A Three-Helix Minibinder Against a DUF1795 Domain-Containing Protein

The surface this binder covers is built mainly from β-strands. Greasy side chains fill much of it, arginines and acidic residues sit among them, and polar loops form the rim. It belongs to a DUF1795 domain-containing protein from unclassified Armatimonadota, and the binder is a minibinder of 64 residues. Structures and binding outcomes alike are computed here; none has been measured.

Target: MTALLLGLATVPAWNENPVGVAAQWPQPPQARELATGTSFNQRFAYELVQGSAIYRVDMMELKPEALTGRNDIQLLDTGMRGAETLKQFRPLRVTTTRVDAHMARRWDVQVDKGPLIRHLLVVKRPWMVHALYIGDKQDADTKATNEFFGSLKINTPQQ
Starting binder: MPKFGGDKSDKKYVEKLLDTVFEKLPKPYKVALVYLYYKLSKGLYSDAAVSLYDIVTDYIEENK

Co-folded model of the target and the binder:
């Protein structure tokens, strides 16, 4: 806990991620800082490559300008926009739900003759948290993949 | 959130490329290509460049 005082440029490990997300990974992920562009104050990726399967959680802290005048559904809609770029990435089984108290959306993308992408996007203002799996459809319902998505928690701190 | 490929002709080209190549690719390359596209669609260009480099170097190594 005290070892990080000198490493301000260091990306926090998963167990110390800035949003307080908990999830069960098949193996510990690698952490990376991502480019923020003009829309984000901070952006991190947590990634595990396991054979031909990919598990990833992105965390994006939105600037106030990106939040103002938008409700949570609008933020989720914007985060899904990649699905509108190619016919192969059309969302399937779209469900608006919650992760703890936070508005969330799940959807799958089945790339024709290709992998399945499973998405879970969560709004915890000022953050967006985006969990995804890319891999074979047959492996999308394994214990490891179901635990990755099913265990995801975003706890509200006590006063 | 950043966009990938604001030009519709680029979109059609990528769609045709995906349709043409997927049947012939081994599974790891299919996953890697889809992951590359995902990163581009999120404006993660540096992250995507590493993926592209890895895809290309793996392909060259397999076909020496």
């Amino acid at each position: 806990m005290t070892a990080l005082l000198l490493g301000l440029a260091t990306v926090p490990a998963w167990n110390e991620n800035p949003v307080g997300v908990a999830a069960q990974w098949p193996q510990p992920p690698q952490a990376r800082e991502l480019a923020t562009g003009t829309s984000f104050n901070q952006r991190f990726a947590y990634e595990l490559v396991q054979g031909s399967a990919i598990y990833r959680v992105d965390m994006m802290e939105l600037k106030p300008e990106a939040l103002t005048g938008r409700n949570d559904i609008q933020l989720l809609d914007t985060g899904m926009r990649g699905a509108e770029t190619l016919k192969q990435f059309r969302p399937l089984r779209v469900t608006t739900t919650r992760v703890d108290a936070h508005m969330a959306r799940r959807w799958d993308v089945q790339v024709d003759k290709g992998p399945l992408i499973r998405h879970l996007l969560v709004v915890k203002r000022p953050w967006m948290v985006h969990a995804l799996y890319i891999g074979d459809k047959q492996d999308a319902d394994t214990k490891a993949t179901n635990e990755f998505f099913g265990s995801l928690k975003i706890n509200t701190p006590q006063q | 959130m950043p966009k990938f490929g604001g030009d519709k002709s680029d979109k059609k080209y990528v769609e045709k490329l995906l349709d043409t190549v997927f049947e012939k690719l081994p599974k790891p390359y299919k996953v890697a290509l889809v992951y590359l596209y995902y990163k581009l669609s999120k404006g993660l260009y540096s992250d995507a460049a590493v993926s592209l480099y890895d895809i290309v170097t793996d392909y060259i190594e397999e076909n020496k």

In the starting model, binder helix 2 supplies Val31, Val34, Tyr35 and Tyr38, which cover target residues such as Ile54, Val111, Pro115, Ile117 and Leu132. Helix 1 meets the target loop around Leu86. Leu44, in the loop before helix 3, packs on target Leu34 and Arg43, and Asp47 in helix 3 forms salt bridges with target Arg32 and Arg56. Below, "the template" is the best design so far. A mutant replaces it only when predicted to bind better.

1. Should isoleucine in place of Met1, tyrosine in place of Glu15, aspartate in place of Val34 and histidine in place of Tyr35 be adopted together, the target is predicted to be held far more weakly. In the template, Val34 packs on target Phe89, Val111, Pro115 and Ile117, while Tyr35 hydrogen-bonds to Glu47 and Arg56. Glu15 meets Leu86, Lys87 and Gln88; Met1 has no steady contact. The mutant's placement is too uncertain to read new contacts. A charged aspartate among greasy residues is a likely contributor, but the replacements are not separated. The template stands.

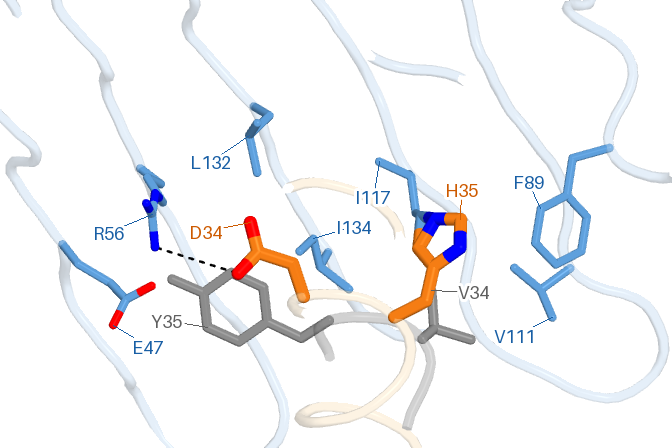
Histidine in place of Tyr35 and aspartate in place of Val34 (old side chains gray, new ones orange), near target Glu47, Arg56, Phe89, Val111, Ile117, Leu132 and Ile134 (blue). In every panel, a dashed line is a polar contact in that particular model; a bond that most other predictions lack is treated as absent in the text.

2. Mutant with alanine in place of Val31, valine in place of Tyr35, tyrosine in place of Leu44 and glutamate in place of Asp47; predicted target binding sharply diminished. Val31 packs on target Ser52, Ile54 and Pro115, and Tyr35 adds hydrogen bonds to Glu47 and Arg56. Again the model gives no dependable placement. Valine cannot make the side-chain hydrogen bonds of tyrosine, which may be part of the loss. The template is unchanged.

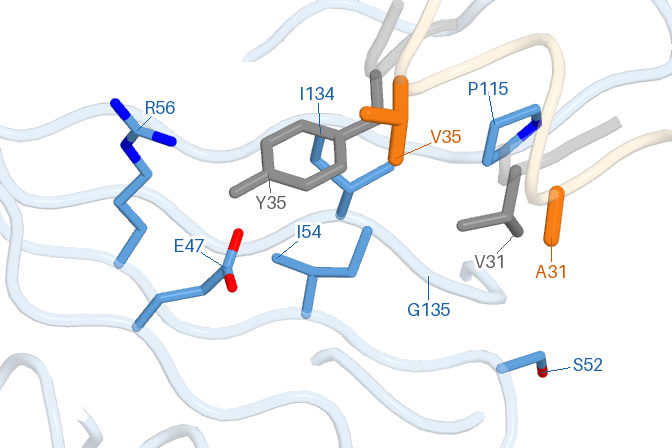
Valine in place of Tyr35 and alanine in place of Val31, laid onto the earlier design's pose, near target Glu47, Ser52, Ile54, Arg56, Pro115, Ile134 and Gly135.

3. Summary line: glutamate in place of Lys3, Lys12 and Phe22, with isoleucine in place of Val50, and binding to the target. Predicted direction: downward. Of these, only Phe22 in helix 1 touches the target in the template, packing on Val111; Glu22 has no steady contact. Elsewhere, Glu15 loses Leu86, Tyr37 loses Phe89, and the Lys42 side chain loses its hydrogen bond to the backbone of Gly79. A charged side chain is probably a poor stand-in for phenylalanine beside valine. The template stays.

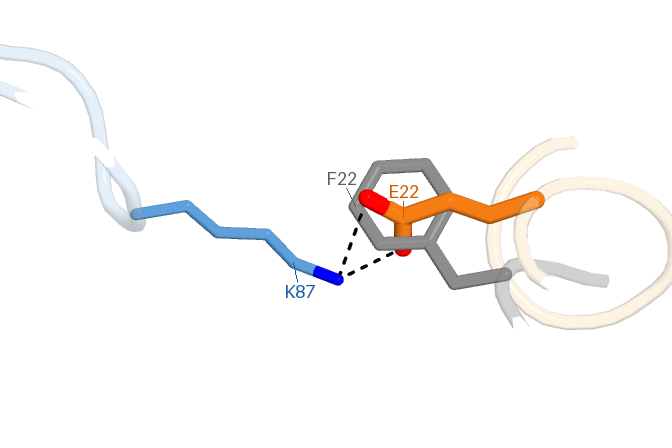
Glutamate in place of Phe22, with the old binder laid onto the new pose, near target Lys87.

4. The variant with isoleucine in place of Val31, phenylalanine in place of Val34 and arginine in place of Tyr35 is predicted to bind the target much worse. All three positions lie in helix 2, over the greasy strands and beside target Glu47 and Arg56. No trustworthy new contacts emerge. The larger phenylalanine may crowd the space that Val34 fills, though its share of the loss is unknown. The mutant is dropped.

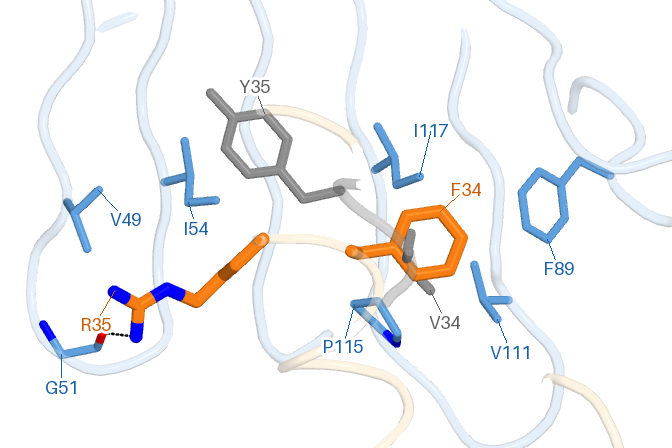
Arginine in place of Tyr35 and phenylalanine in place of Val34, near target Val49, Gly51, Ile54, Phe89, Val111, Pro115 and Ile117.

5. After arginine in place of Lys3, alanine in place of Leu18, leucine in place of Glu23 and histidine in place of Asp47, the binder is predicted to hold on to the target far more loosely than the template does. Asp47 pairs with target Arg32 and Arg56. Leu18 and Glu23, in helix 1, make only light contacts, and Lys3 none that last. The new pose is unreliable. Histidine lacks aspartate's negative charge, a plausible but unisolated cause. The template remains.

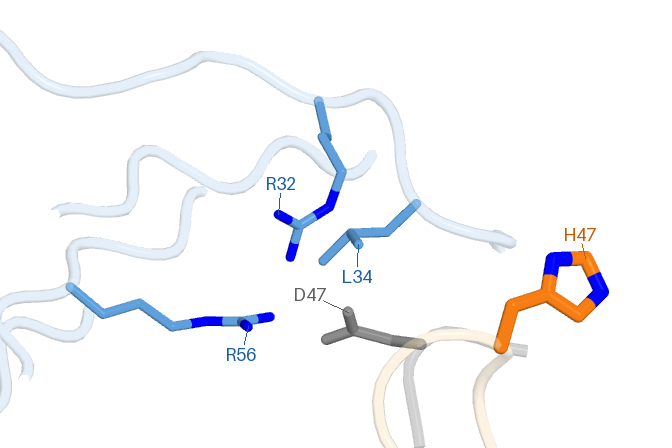
Histidine in place of Asp47, laid onto the earlier design's pose, near target Arg32, Leu34 and Arg56.

6. Should lysine in place of Tyr37 be adopted, the target is predicted to be held more weakly. In helix 2, Tyr37 hydrogen-bonds to target Thr85 and packs on Leu86 and Phe89. Lys37 instead forms a salt bridge with target Glu47, in a different pose. The new charge pair apparently does not repay the lost aromatic packing. The template keeps Tyr37.

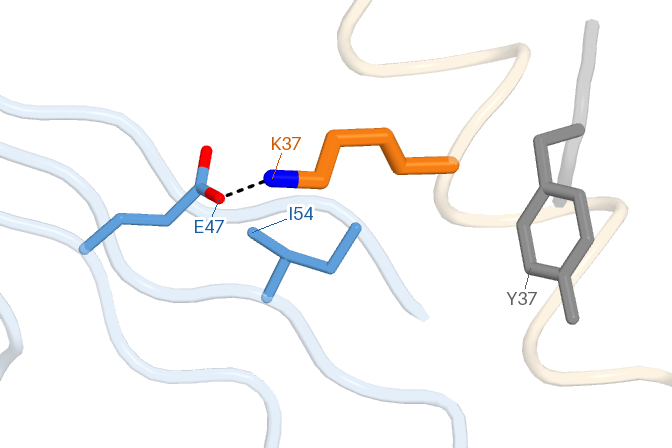
Lysine in place of Tyr37, with the old binder laid onto the new pose, near target Glu47 and Ile54.

7. Mutant with methionine in place of Asp19; predicted target binding preserved. In helix 1, Asp19 has a salt bridge with target Lys87 and a hydrogen bond to Gln88. Met19 has only slight contact with Gln88 and Asp112. The polar contacts at this rim may therefore be worth little, or their loss may be offset. With no gain, the template keeps Asp19.

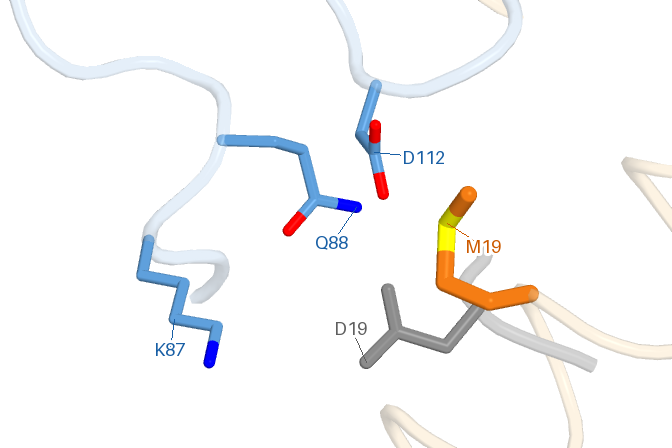
Methionine in place of Asp19, near target Lys87, Gln88 and Asp112.

8. Summary line: leucine in place of Val31 and binding to the target. Predicted direction: upward. Val31 packs on target Ser52, Ile54 and Pro115; Leu31 keeps the first two and exchanges Pro115 for Ile134. Elsewhere, Asp47 now packs on Leu34, Val50 packs on Arg32, and Ser51 hydrogen-bonds to Glu47, while Lys42 loses its backbone hydrogen bond to Arg43. Leucine's extra length probably suits this greasy patch. Leu31 enters the template.

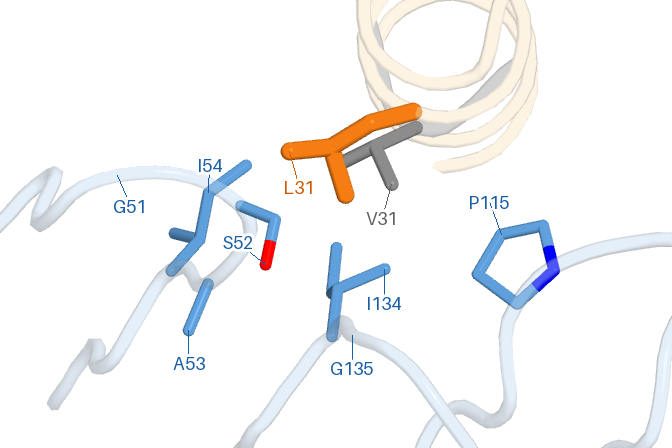
Leucine in place of Val31, near target Gly51, Ser52, Ala53, Ile54, Pro115, Ile134 and Gly135.

9. The variant with tyrosine in place of Lys16, glutamine in place of Lys42 and isoleucine in place of Leu44 is predicted to bind the target better. Ile44 packs on target Leu34 as well as Arg43, which Leu44 already touched. Gln42 hydrogen-bonds to Arg43 through its backbone, whereas the Lys42 side chain had reached the backbones of Gly79 and Arg81. Residue 16 has no steady contact either way. Leu18 gains Phe89, Tyr38 gains Asp58 and Lys39 gains Glu47, while Lys11 and Glu15 lose contacts at the loop. Added greasy contact at Leu34 may help, but credit is shared. All three replacements are carried forward.

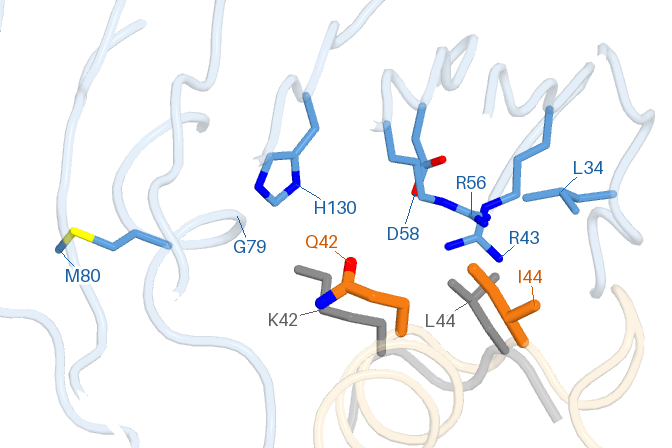
Isoleucine in place of Leu44 and glutamine in place of Lys42, near target Leu34, Arg43, Arg56, Asp58, Gly79, Met80 and His130.

10. After phenylalanine in place of Leu18, the binder is predicted to hold on to the target far more loosely than the template does. Leu18 packs on target Leu86 and Phe89. The mutant has no reliable placement, and the contacts do not explain so large a loss when one greasy side chain follows another. Leu18 stays in the template.

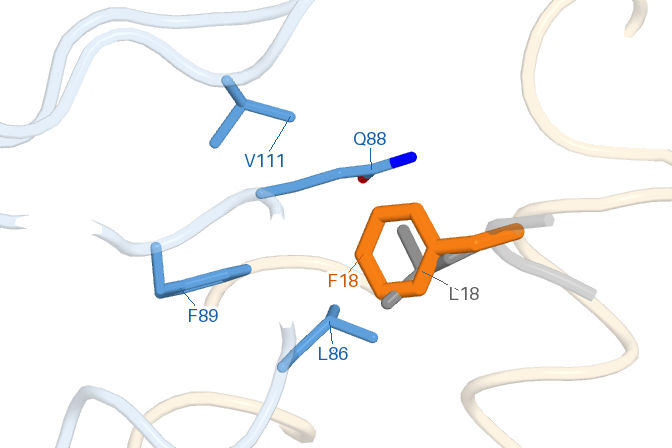
Phenylalanine in place of Leu18, near target Leu86, Gln88, Phe89 and Val111.

11. Should asparagine in place of Leu18, glutamate in place of Ile44 and histidine in place of Asp47 be adopted together, the target is predicted to be held far more weakly. Glu44 gains salt bridges with target Arg32 and Arg56 and still packs on Leu34; His47 keeps a hydrogen bond to Arg32. Yet the pose shifts, Asn18 touches nothing steadily, and Glu15 and Tyr37 lose Leu86 and Phe89 respectively. The new polar links probably do not repay the lost greasy contact. The template stands.

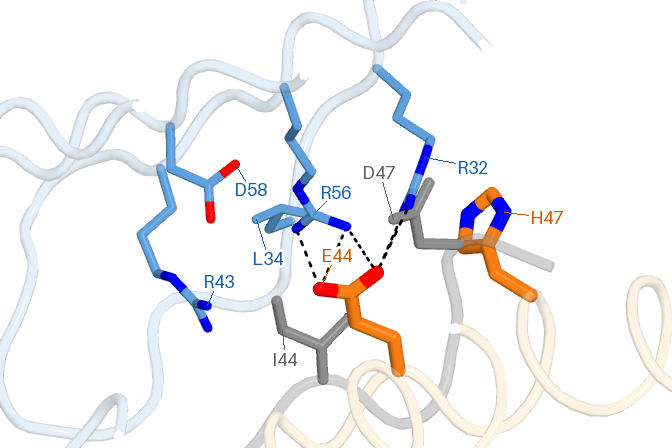
Glutamate in place of Ile44 and histidine in place of Asp47, near target Arg32, Leu34, Arg43, Arg56 and Asp58.

12. Mutant with isoleucine in place of Leu18, methionine in place of Val34 and asparagine in place of Lys39; predicted target binding sharply diminished. The pose changes. Ile18 loses Leu86 and Phe89, and Met34 trades Val111, Pro115 and Ile117 for a faint touch on Phe89. Lys39 gives up its salt bridge with Glu47, and Asn39 turns up beside Gly82 and Ala83. Losing greasy contact at positions 18 and 34 probably matters, in unknown shares. The template is kept.

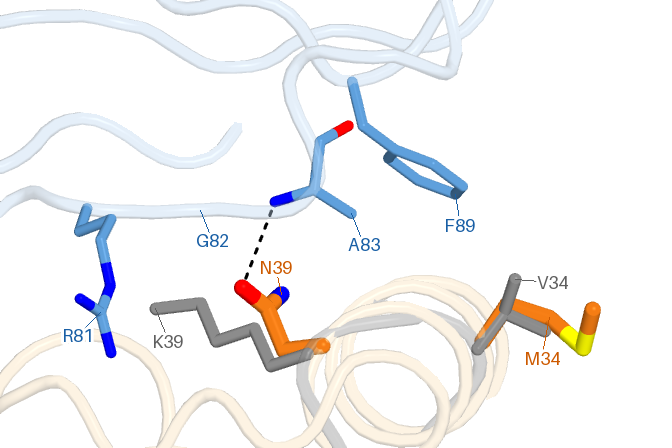
Methionine in place of Val34 and asparagine in place of Lys39, with the old binder laid onto the new pose, near target Arg81, Gly82, Ala83 and Phe89.

13. Summary line: phenylalanine in place of Leu18, asparagine in place of Pro28, leucine in place of Lys39 and glutamine in place of Ala48, and binding to the target. Predicted direction: upward. Phe18 packs on target Leu86 and Phe89, and its backbone hydrogen-bonds to Gln88. In helix 3, Gln48 gains hydrogen bonds to Glu47 and Arg56, where Ala48 had no steady contact. Leu39 gives up the salt bridge with Glu47, and Asn28 touches nothing steadily. Asp47 loses its salt bridge with Arg32. Gln48's polar side chain plausibly suits this charged pair, but the replacements are not separated, and Phe18 fared badly alone on the previous template. All four are carried forward.

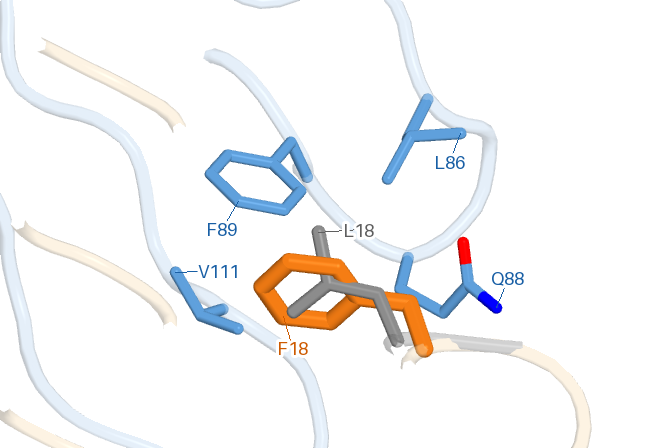
Phenylalanine in place of Leu18, near target Leu86, Gln88, Phe89 and Val111.

14. The variant with histidine in place of Asp19, leucine in place of Tyr35, histidine in place of Tyr37 and tryptophan in place of Ile44 is predicted to bind the target much worse. The template positions touch Gln88, the Glu47 and Arg56 pair, the Leu86 and Phe89 patch, and Leu34 with Arg43. No new contact can be trusted. Leucine cannot replace Tyr35's side-chain hydrogen bonds, one possible cause among several. The template remains.

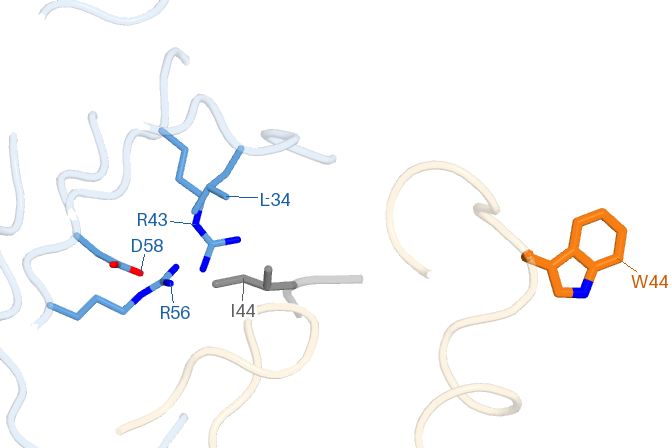
Tryptophan in place of Ile44, laid onto the earlier design's pose, near target Leu34, Arg43, Arg56 and Asp58.

15. After asparagine in place of Asp19, glutamate in place of Val34 and asparagine in place of Gln42, the binder is predicted to hold on to the target far more loosely than the template does. Val34 now packs on target Val111, Pro115, Ile117 and Ile134, Asp19 hydrogen-bonds to Gln88, and Gln42 uses its backbone to reach Arg43. The mutant's pose is unclear. A charged glutamate probably sits badly against the greasy strands. The template is unchanged.

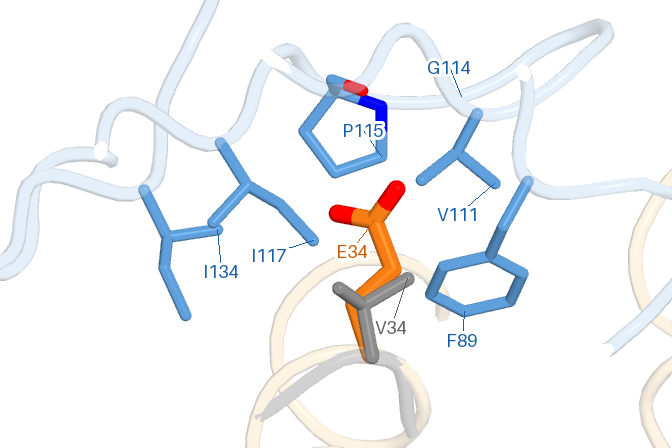
Glutamate in place of Val34, laid onto the earlier design's pose, near target Phe89, Val111, Gly114, Pro115, Ile117 and Ile134.

16. Should valine in place of Tyr35, glycine in place of Tyr38 and tyrosine in place of Ile44 be adopted together, the target is predicted to be held far more weakly. Tyr38 packs on target His119, His130 and Leu132; in the mutant's different pose, Gly38 only grazes Ala83, Leu86 and Phe89. Val35 moves to Phe89, Val109 and Ile117, and Tyr44 to Arg81, Gly82 and Ala83. Glycine has no side chain to replace tyrosine's cover, a likely part of the loss. The template stands.

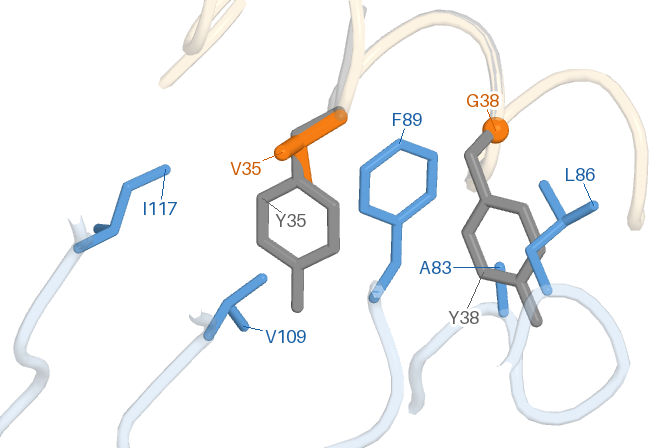
Valine in place of Tyr35 and glycine in place of Tyr38, with the old binder laid onto the new pose, near target Ala83, Leu86, Phe89, Val109 and Ile117.

17. Mutant with tyrosine in place of Phe18, phenylalanine in place of Leu31 and serine in place of Gln48; predicted target binding diminished. Tyr18 keeps Phe89 but loses Leu86. Phe31 leaves Ile54 and Ile134 for Gly114, Pro115, Gly135 and Asp136, keeping Ser52. Ser48 still hydrogen-bonds to Glu47 but not Arg56, perhaps because serine is shorter. No single replacement can be blamed. The template stays.

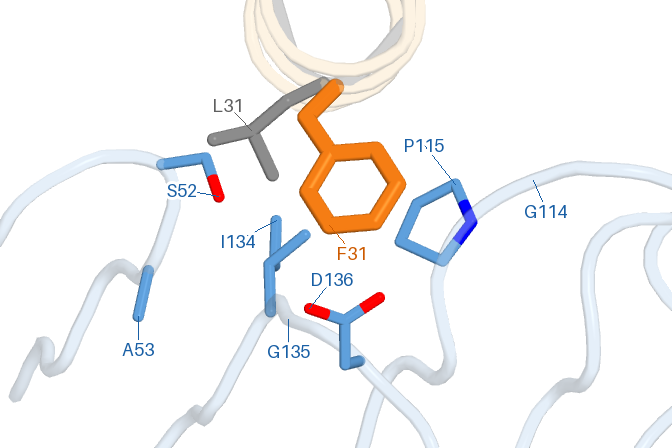
Phenylalanine in place of Leu31, near target Ser52, Ala53, Gly114, Pro115, Ile134, Gly135 and Asp136.

18. Summary line: histidine in place of Tyr35 and binding to the target. Predicted direction: none. His35 keeps the hydrogen bond to Glu47 and the packing on Ile54, but loses Arg56 and Ile134. Tyr38 gains contacts with Arg56 and Asp58 while losing His119. These gains may offset the losses. With no improvement, the template retains Tyr35.

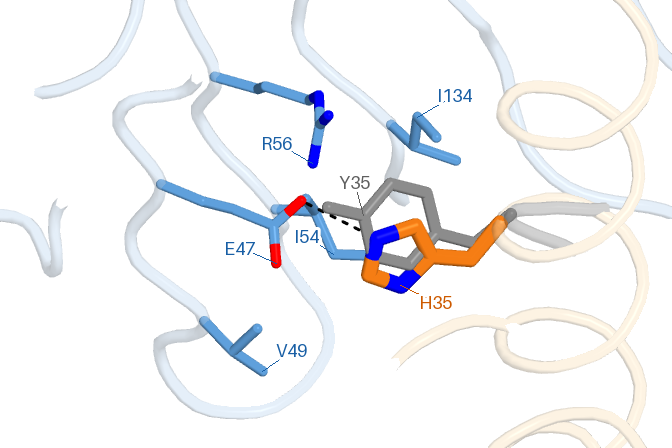
Histidine in place of Tyr35, near target Glu47, Val49, Ile54, Arg56 and Ile134.

19. The variant with serine in place of Lys30, tryptophan in place of Tyr37, leucine in place of Gln42 and isoleucine in place of Gln48 is predicted to bind the target much worse. In the template, the Lys30 side chain hydrogen-bonds to the backbone of Lys113, Tyr37 packs on Glu84, Leu86 and Phe89, and Gln48 hydrogen-bonds to Glu47 and Arg56. No firm new pose appears. Isoleucine cannot make Gln48's side-chain hydrogen bonds, which may contribute. The template is kept.

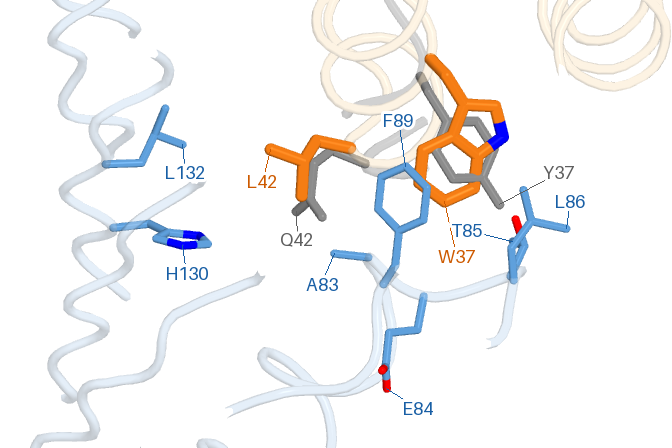
Tryptophan in place of Tyr37 and leucine in place of Gln42, near target Ala83, Glu84, Thr85, Leu86, Phe89, His130 and Leu132.

The best design overall is the mutant of trial 13, predicted to bind far better than the starting binder. It carries Tyr16, Phe18, Asn28, Leu31, Leu39, Gln42, Ile44 and Gln48.

Final binder: MPKFGGDKSDKKYVEYLFDTVFEKLPKNYKLALVYLYYLLSQGIYSDQAVSLYDIVTDYIEENK

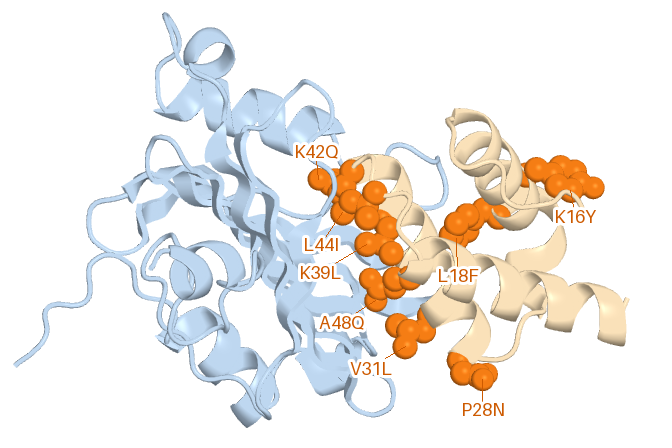
The whole final complex, with the target pale blue, the binder pale orange and the side chains that differ from the start shown as orange spheres.

What this target wants from a binder, as far as the predictions show, is a greasy helix 2 with polar groups placed at its edges. At position 31 they favor leucine, the one replacement there tested alone; alanine, isoleucine and phenylalanine appear only in losing combinations. At position 34 they favor valine, set against Val111, Pro115 and Ile117. Acidic and larger side chains there always accompany a loss, though never alone.

Position 37 favors an aromatic side chain against Leu86 and Phe89: lysine alone weakens predicted binding, but tryptophan also sits in a losing group, so tyrosine is the safest choice. Position 35 wants a side chain that can hydrogen-bond to Glu47, and histidine serves about as well as tyrosine. Tyr38 covers His119, His130 and Leu132, and removing its side chain is best avoided.

Around the rim, position 44 favors a compact greasy residue against Leu34 and Arg43; glutamate, tyrosine and tryptophan all occur in losing groups. Glutamine at position 48 suits Glu47 and Arg56, though its benefit is not isolated. Position 18 wants greasy contact with Leu86 and Phe89, but phenylalanine there depends on the rest of the design. Position 19 tolerates methionine, so its charge seems dispensable. Above all, the predictions favor keeping charge away from the greasy center, and testing replacements singly before trusting any explanation.